# Redesigning a minibinder against a Tissierella DUF2577 protein

Target, a DUF2577 domain-containing protein from Tissierella: MEGISELAKMFKERESIRYMGPIVGTVLFPPPEIKIQIDKNIILDKGNLVIGASILKEYKRKIIIEGEKIKFNQSNPPTYIGTTDSVNDGGMGASSHAHKIVDININTPVRIEATKESSYIETTDTIKEGDKVILIPSQDEQIYFLIDWAVRL

Starting minibinder, 67 residues: SQEEREYAARVVRLSRKVVRELRAAPSRANGQEAKRLLNLFMQQSPALRQNPELMRYYRQIDRFAQQ

Binder helices 1 and 2 initially lay against the target's N-terminal helix, where I4, L7, A8, M10 and F11 formed a hydrophobic face bordered by E2, E6 and R14. All structures and binding outcomes here were computed, not measured. Each trial made substitutions in the working design, the best binder up to that point.

## Trial 1: N39I, L40I, M42W, R49Q

Binder L40 rested on target F11, while N39, M42 and R49 had no consistent partners. Predicted binding decreased, and the set was dropped. The variant could not be placed reliably, so no contacts explained the loss.

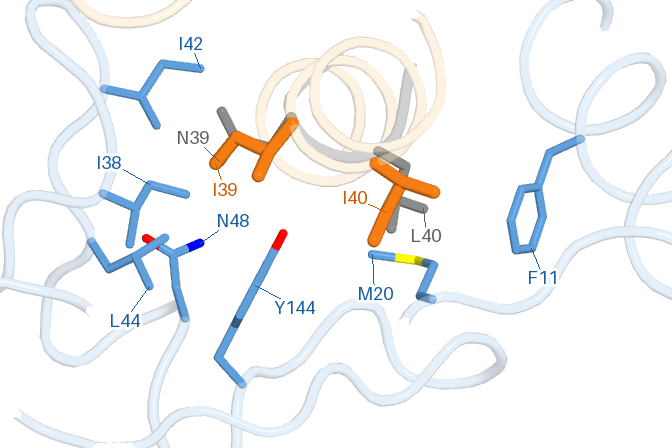
N39I and L40I near target F11, L44 and N48, with old side chains gray, new ones orange and target residues blue. Throughout, dashed lines are the polar contacts of just the one model drawn; a bond that most other predictions lack is treated as absent in the text.

## Trial 2: E21K, Q44V

Binder E21 hydrogen-bonded to the target's G3 backbone, close to the like-charged E2; binder Q44 touched target F11. The variant was predicted to perform worse than the working design and was discarded. Its placement was uncertain, leaving the cause open.

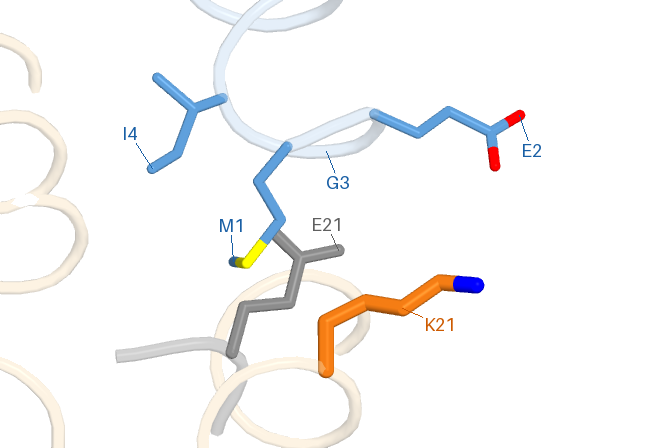
E21K beside target M1, E2, G3 and I4.

## Trial 3: L14T, F41I, S45N

Binder L14 lay against target E6 and L7, and binder F41 against target L7, M10 and F11; S45 had no regular partner. The substitutions appeared beneficial to predicted binding and were kept. T14 added target G3, I41 gave up target M10, and N45 hydrogen-bonded to target R14. Smaller side chains may have let the helices settle closer, although the new bond could also have helped.

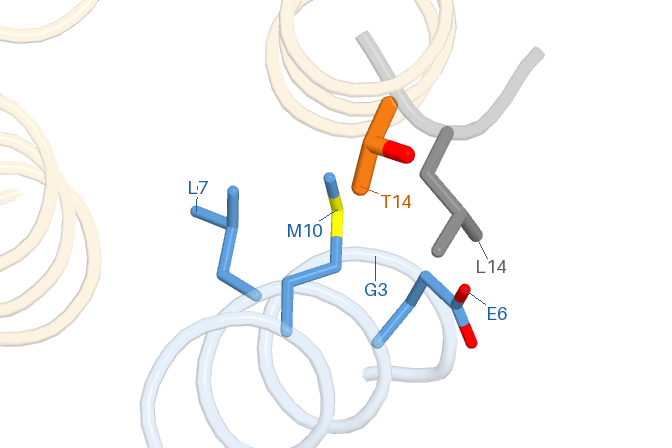
L14T among target G3, E6, L7 and M10.

## Trial 4: V11L, K17R, M42F, R49A

Binder V11 touched target M10, and K17 met target G3 and formed a salt bridge with target E2. M42 and R49 lacked stable contacts. Predicted affinity was higher, and all four entered the working design. The new residues had unchanged partners, though binder Q44 now reached target R14. These contacts did not identify the helpful substitution.

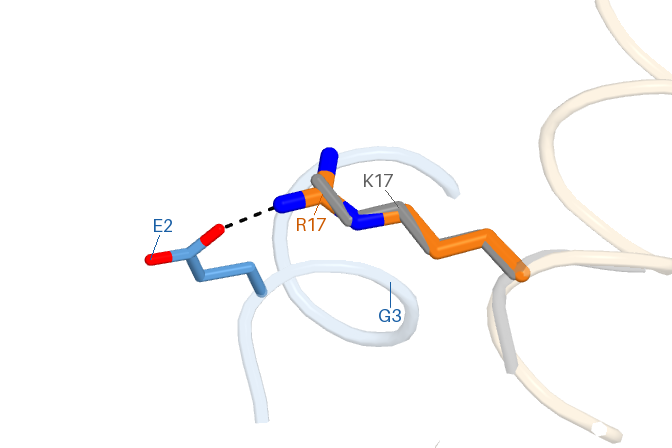
K17R beside target E2 and G3.

## Trial 5: E21V, L37W, Q44G

Binder E21 and Q44 hydrogen-bonded to the target backbone at G3 and F11, respectively, while L37 covered target I4, L7 and A8. Computed binding decreased, and the set was rejected. Both hydrogen bonds disappeared, as did the salt bridge from binder R17, and W37 traded target I4 for F11. Lost polar anchors or tryptophan's bulk could have been responsible.

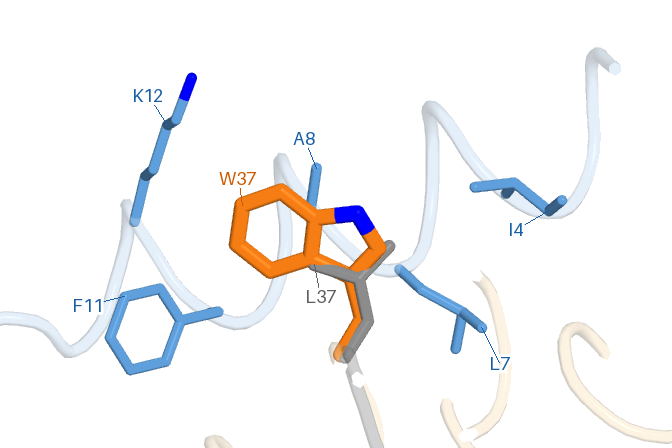
L37W near target I4, L7, A8 and F11, with the old binder overlaid on the new pose.

## Trial 6: N30H, Q44Y

Binder N30 touched target M1 and I4; Q44 lay against target F11 and R14. The variant performed worse in the prediction and was set aside. H30 kept its partners. Y44 reached target E15 and R18 but lacked glutamine's hydrogen bond to the F11 backbone, a plausible cost.

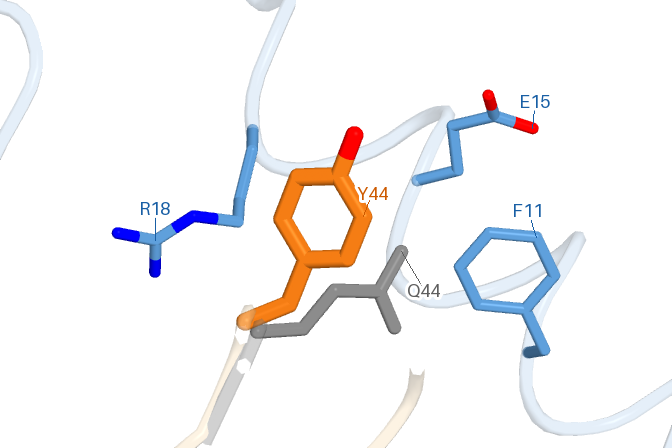
Q44Y near target F11, E15 and R18, with the old binder overlaid on the new pose.

## Trial 7: Q43I, M55I

Neither Q43 in binder helix 2 nor M55 in helix 4 consistently met the target. The pair appeared beneficial to modelled binding and was adopted. I43 nestled among target M20, I38, L44 and Y144, and I55 touched target N41. Salt bridges also joined binder E4 to target R18 and binder K35 to target D45. Isoleucine probably suited this second hydrophobic patch, largely on the target's strands, better than polar glutamine.

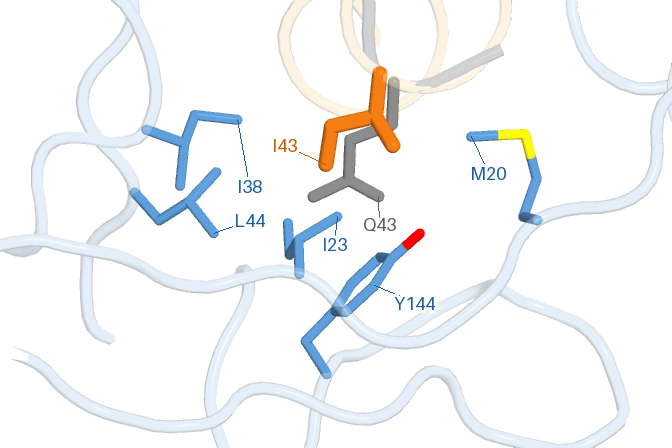
Q43I among target M20, I23, I38, L44 and Y144, with the old binder overlaid on the new pose.

## Trial 8: R16A, G31A, I43A, N45S

Binder I43 occupied that patch, N45 hydrogen-bonded to target R14 and R18, and binder R16 and G31 had no lasting contacts. Predicted affinity was far lower, so nothing was kept. A43 only grazed target R18 and M20, and S45 bonded to R14 alone. Vacating the patch and losing an arginine partner probably both hurt.

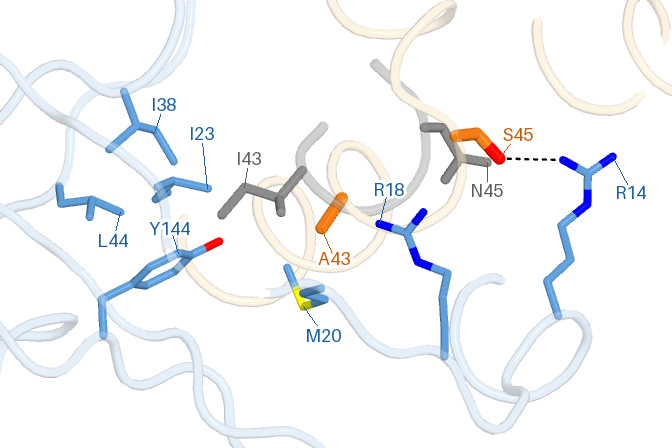
I43A and N45S with target R14, R18, M20, I38 and Y144.

## Trial 9: L11V

Binder L11, resting on target M10, reverted to valine. Predicted binding increased, and V11 was retained. It still touched M10, while binder T14 regained target G3 and a few hydrogen bonds elsewhere disappeared. The shorter side chain may have seated helix 1 better, suggesting that trial 4 had gained despite its leucine.

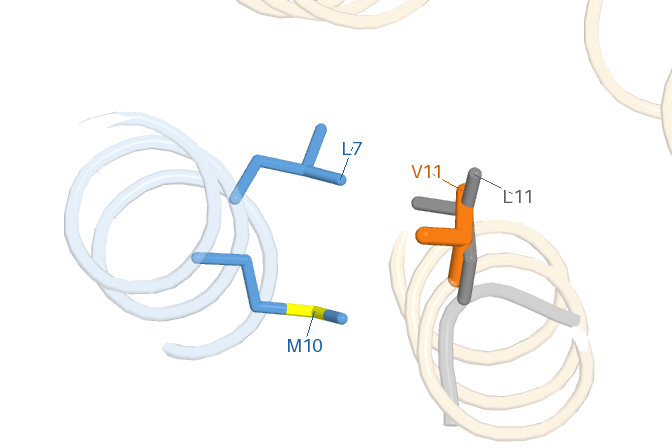
L11V beside target L7 and M10.

## Trial 10: R10W, V11S, I43K, N45Y

Binder R10 formed salt bridges with target E6 and E13, V11 touched target M10, I43 filled the strand patch, and N45 bonded to target R14 and R18. The variant was predicted to perform far worse and was discarded. W10 lost the salt bridges, S11 scarcely reached M10, K43 left the patch, and Y45 kept only R14. Any of these losses could have contributed.

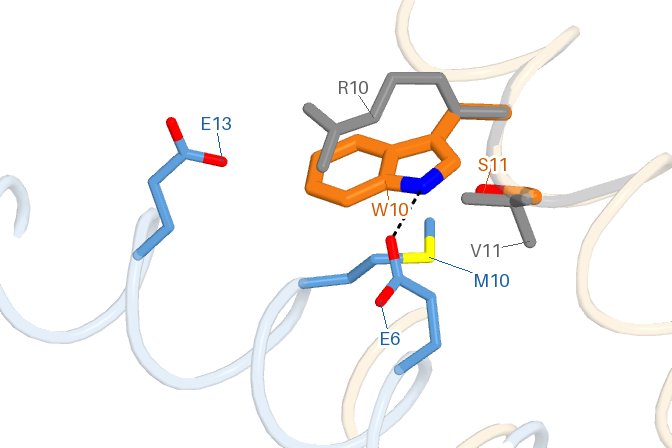
R10W and V11S near target E6, M10 and E13, with the old binder overlaid on the new pose.

## Trial 11: Y7D

Binder Y7 lay across target M10 and R14 and hydrogen-bonded to the M10 backbone. Aspartate appeared strongly detrimental to predicted binding, so tyrosine stayed. D7 formed a salt bridge with target R14, but binder E4 lost its bridges to R14 and R18. The new charge pair apparently could not replace these or tyrosine's packing and hydrogen bond.

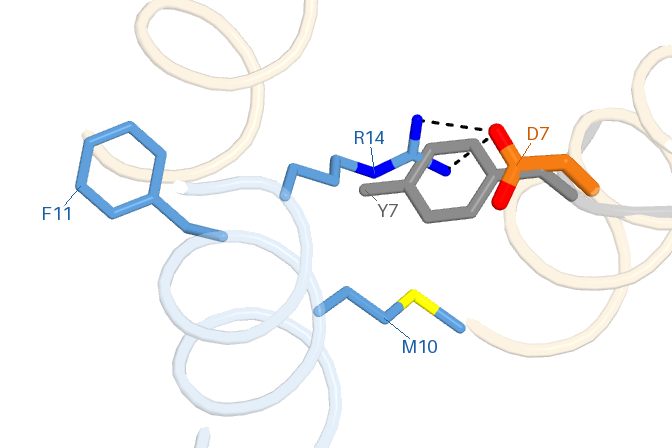
Y7D beside target M10, F11 and R14.

## Trial 12: N45E

Binder loop residue N45 hydrogen-bonded to target R14 and R18. Computed affinity was lower with glutamate, and asparagine remained. E45 formed salt bridges with both arginines, while R14 switched from binder E4 to E3. Competition among acidic groups, or the cost of stripping water from a charge, may have outweighed the attraction.

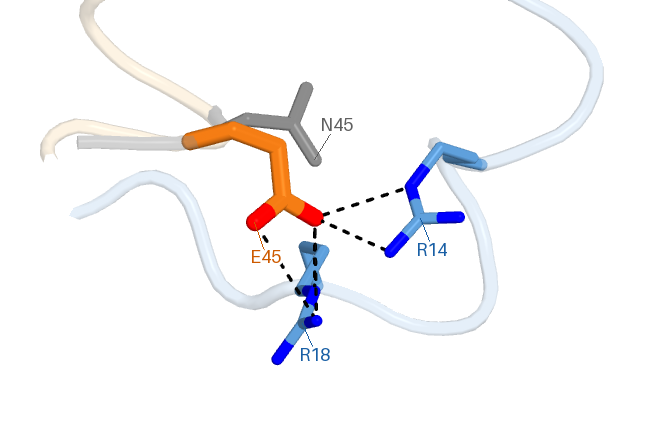
N45E with target R14 and R18.

## Trial 13: R36V, L38F

Binder R36 touched target G47 and hydrogen-bonded to target Q142 and N48; L38 met target L7. Predicted binding decreased sharply, and both substitutions were rejected. V36 kept its backbone bond to N48 but lost Q142, and F38 only brushed L7. Valine's lack of a long polar side chain, or a poorly fitting ring, could explain the drop.

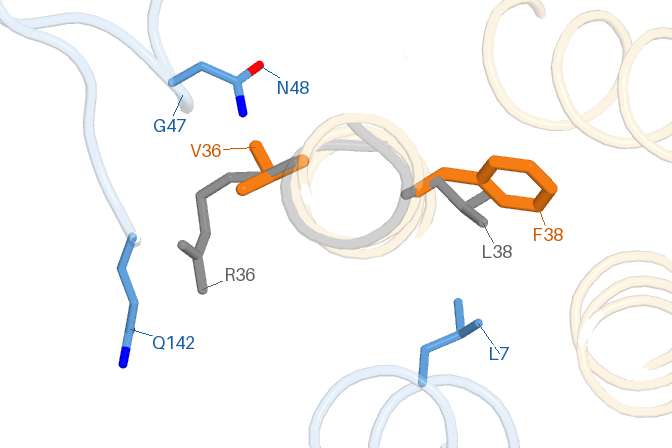
R36V and L38F with target L7, G47, N48 and Q142.

## Trial 14: G31A, N45T, A49I, Q66E

Binder G31 had no regular partner, N45 held target R14 and R18, A49 touched target I42, and Q66 skimmed target K35 and D45. The variant performed far worse in the model and was dropped. T45 lost R18, I49 added target D39, and E66 paired with target K35 but approached the negative D45. The missing hydrogen bond and charge repulsion were possible causes.

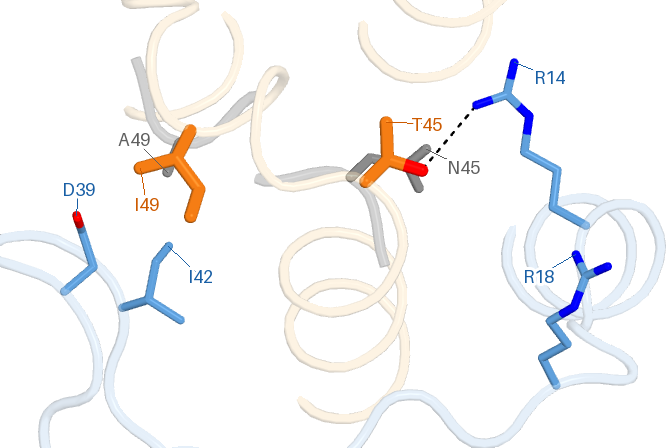
A49I and N45T with target R14, R18, D39 and I42.

## Trial 15: L37M

Binder L37 covered target I4, L7 and A8. Methionine appeared inconsequential for predicted binding, so leucine stayed. M37 exchanged target I4 for F11, probably an even trade of hydrophobic contacts.

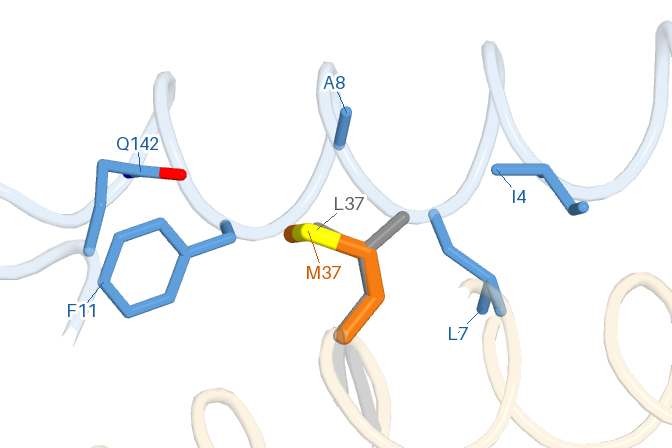
L37M among target I4, L7, A8 and F11.

## Trial 16: L40R, Q50N

Binder L40 sat against target F11 and Q142, while Q50 hardly reached target D39. Predicted affinity was far lower, and the pair was discarded. No dependable complex emerged; an unfavorable charge beside F11 remained only a conjecture.

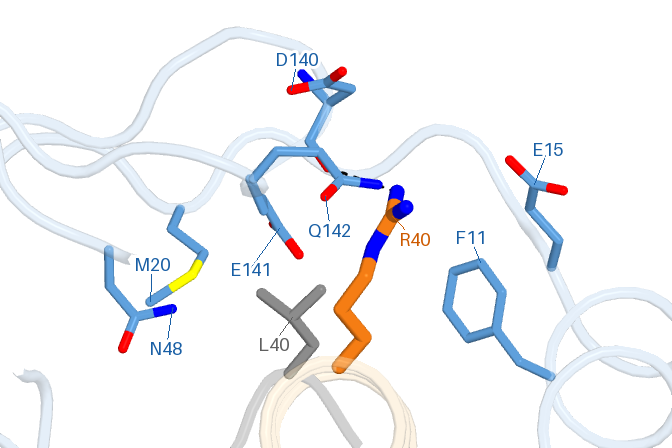
L40R near target F11, M20 and Q142.

## Trial 17: E3D, L37K, L40F, A49G

Binder E3 grazed target R14, L37 and L40 lined the target helix's hydrophobic face, and A49 touched target I42. Computed binding decreased greatly, leaving the working design unchanged. The binding geometry was unresolved, though lysine at 37 seemed ill suited to its nonpolar surroundings.

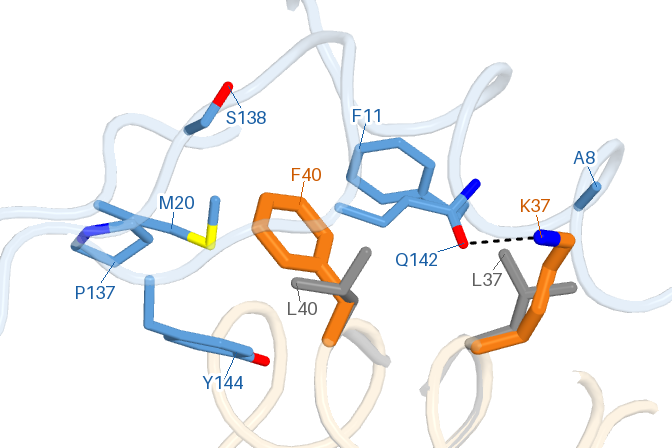
L40F and L37K near target A8, F11, M20 and Y144.

## Trial 18: Y58W

Binder Y58 leaned on target I42 and hydrogen-bonded to the backbone of target I43. The variant was predicted to perform worse, so tyrosine was retained. W58 touched target I43 without that bond, and binder R59 lost its bond to target N41. Tyrosine's hydroxyl and smaller ring probably fitted this strand better.

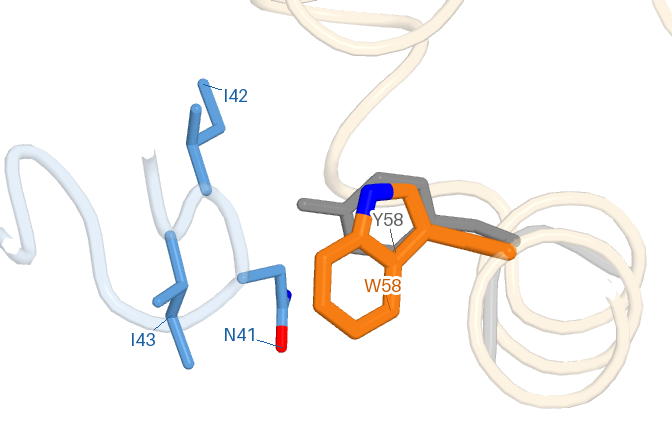
Y58W beside target N41, I42 and I43.

## The final design

The best design came from trial 9: SQEEREYAARVVRTSRRVVRELRAAPSRANGQEAKRLLNLIFIQNPALAQNPELIRYYRQIDRFAQQ

It carried L14T, K17R, F41I, M42F, Q43I, S45N, R49A and M55I. Its predicted binding was far better than the starting design's, and its interface was modelled with confidence.

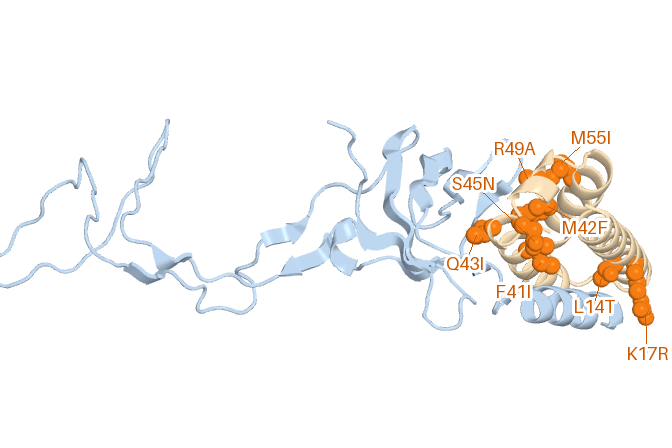
The final complex, with the target pale blue, the binder pale orange and side chains changed from the start as orange spheres.

## What the target wants from a binder

The predictions favored covering two hydrophobic surfaces. Against the target's N-terminal helix, the binder used aromatic Y7, compact V11 and T14, and aliphatic L37, L40 and I41. Valine outperformed leucine at 11, and methionine was tolerated at 37. Against target M20, I23, I38 and Y144, isoleucine at binder position 43 was favored, although it was never varied alone.

Around these surfaces, the predictions favored specific polar partners: neutral binder N45 for target R14 and R18, and binder Y58 for the target I43 backbone. Grouped substitutions gave weaker support for binder R10 beside target E6 and E13, binder R36 beside target Q142, and binder E21 and Q44 bonding to the target backbone.

The clearest substitutions to avoid were Y7D, N45E and Y58W, each unfavorable alone, the first two despite new salt bridges. Variants that placed a positive charge at binder position 37, 40 or 43 were all predicted to bind far worse, and every variant replacing L40 lacked a reliable placement, though all carried other substitutions too.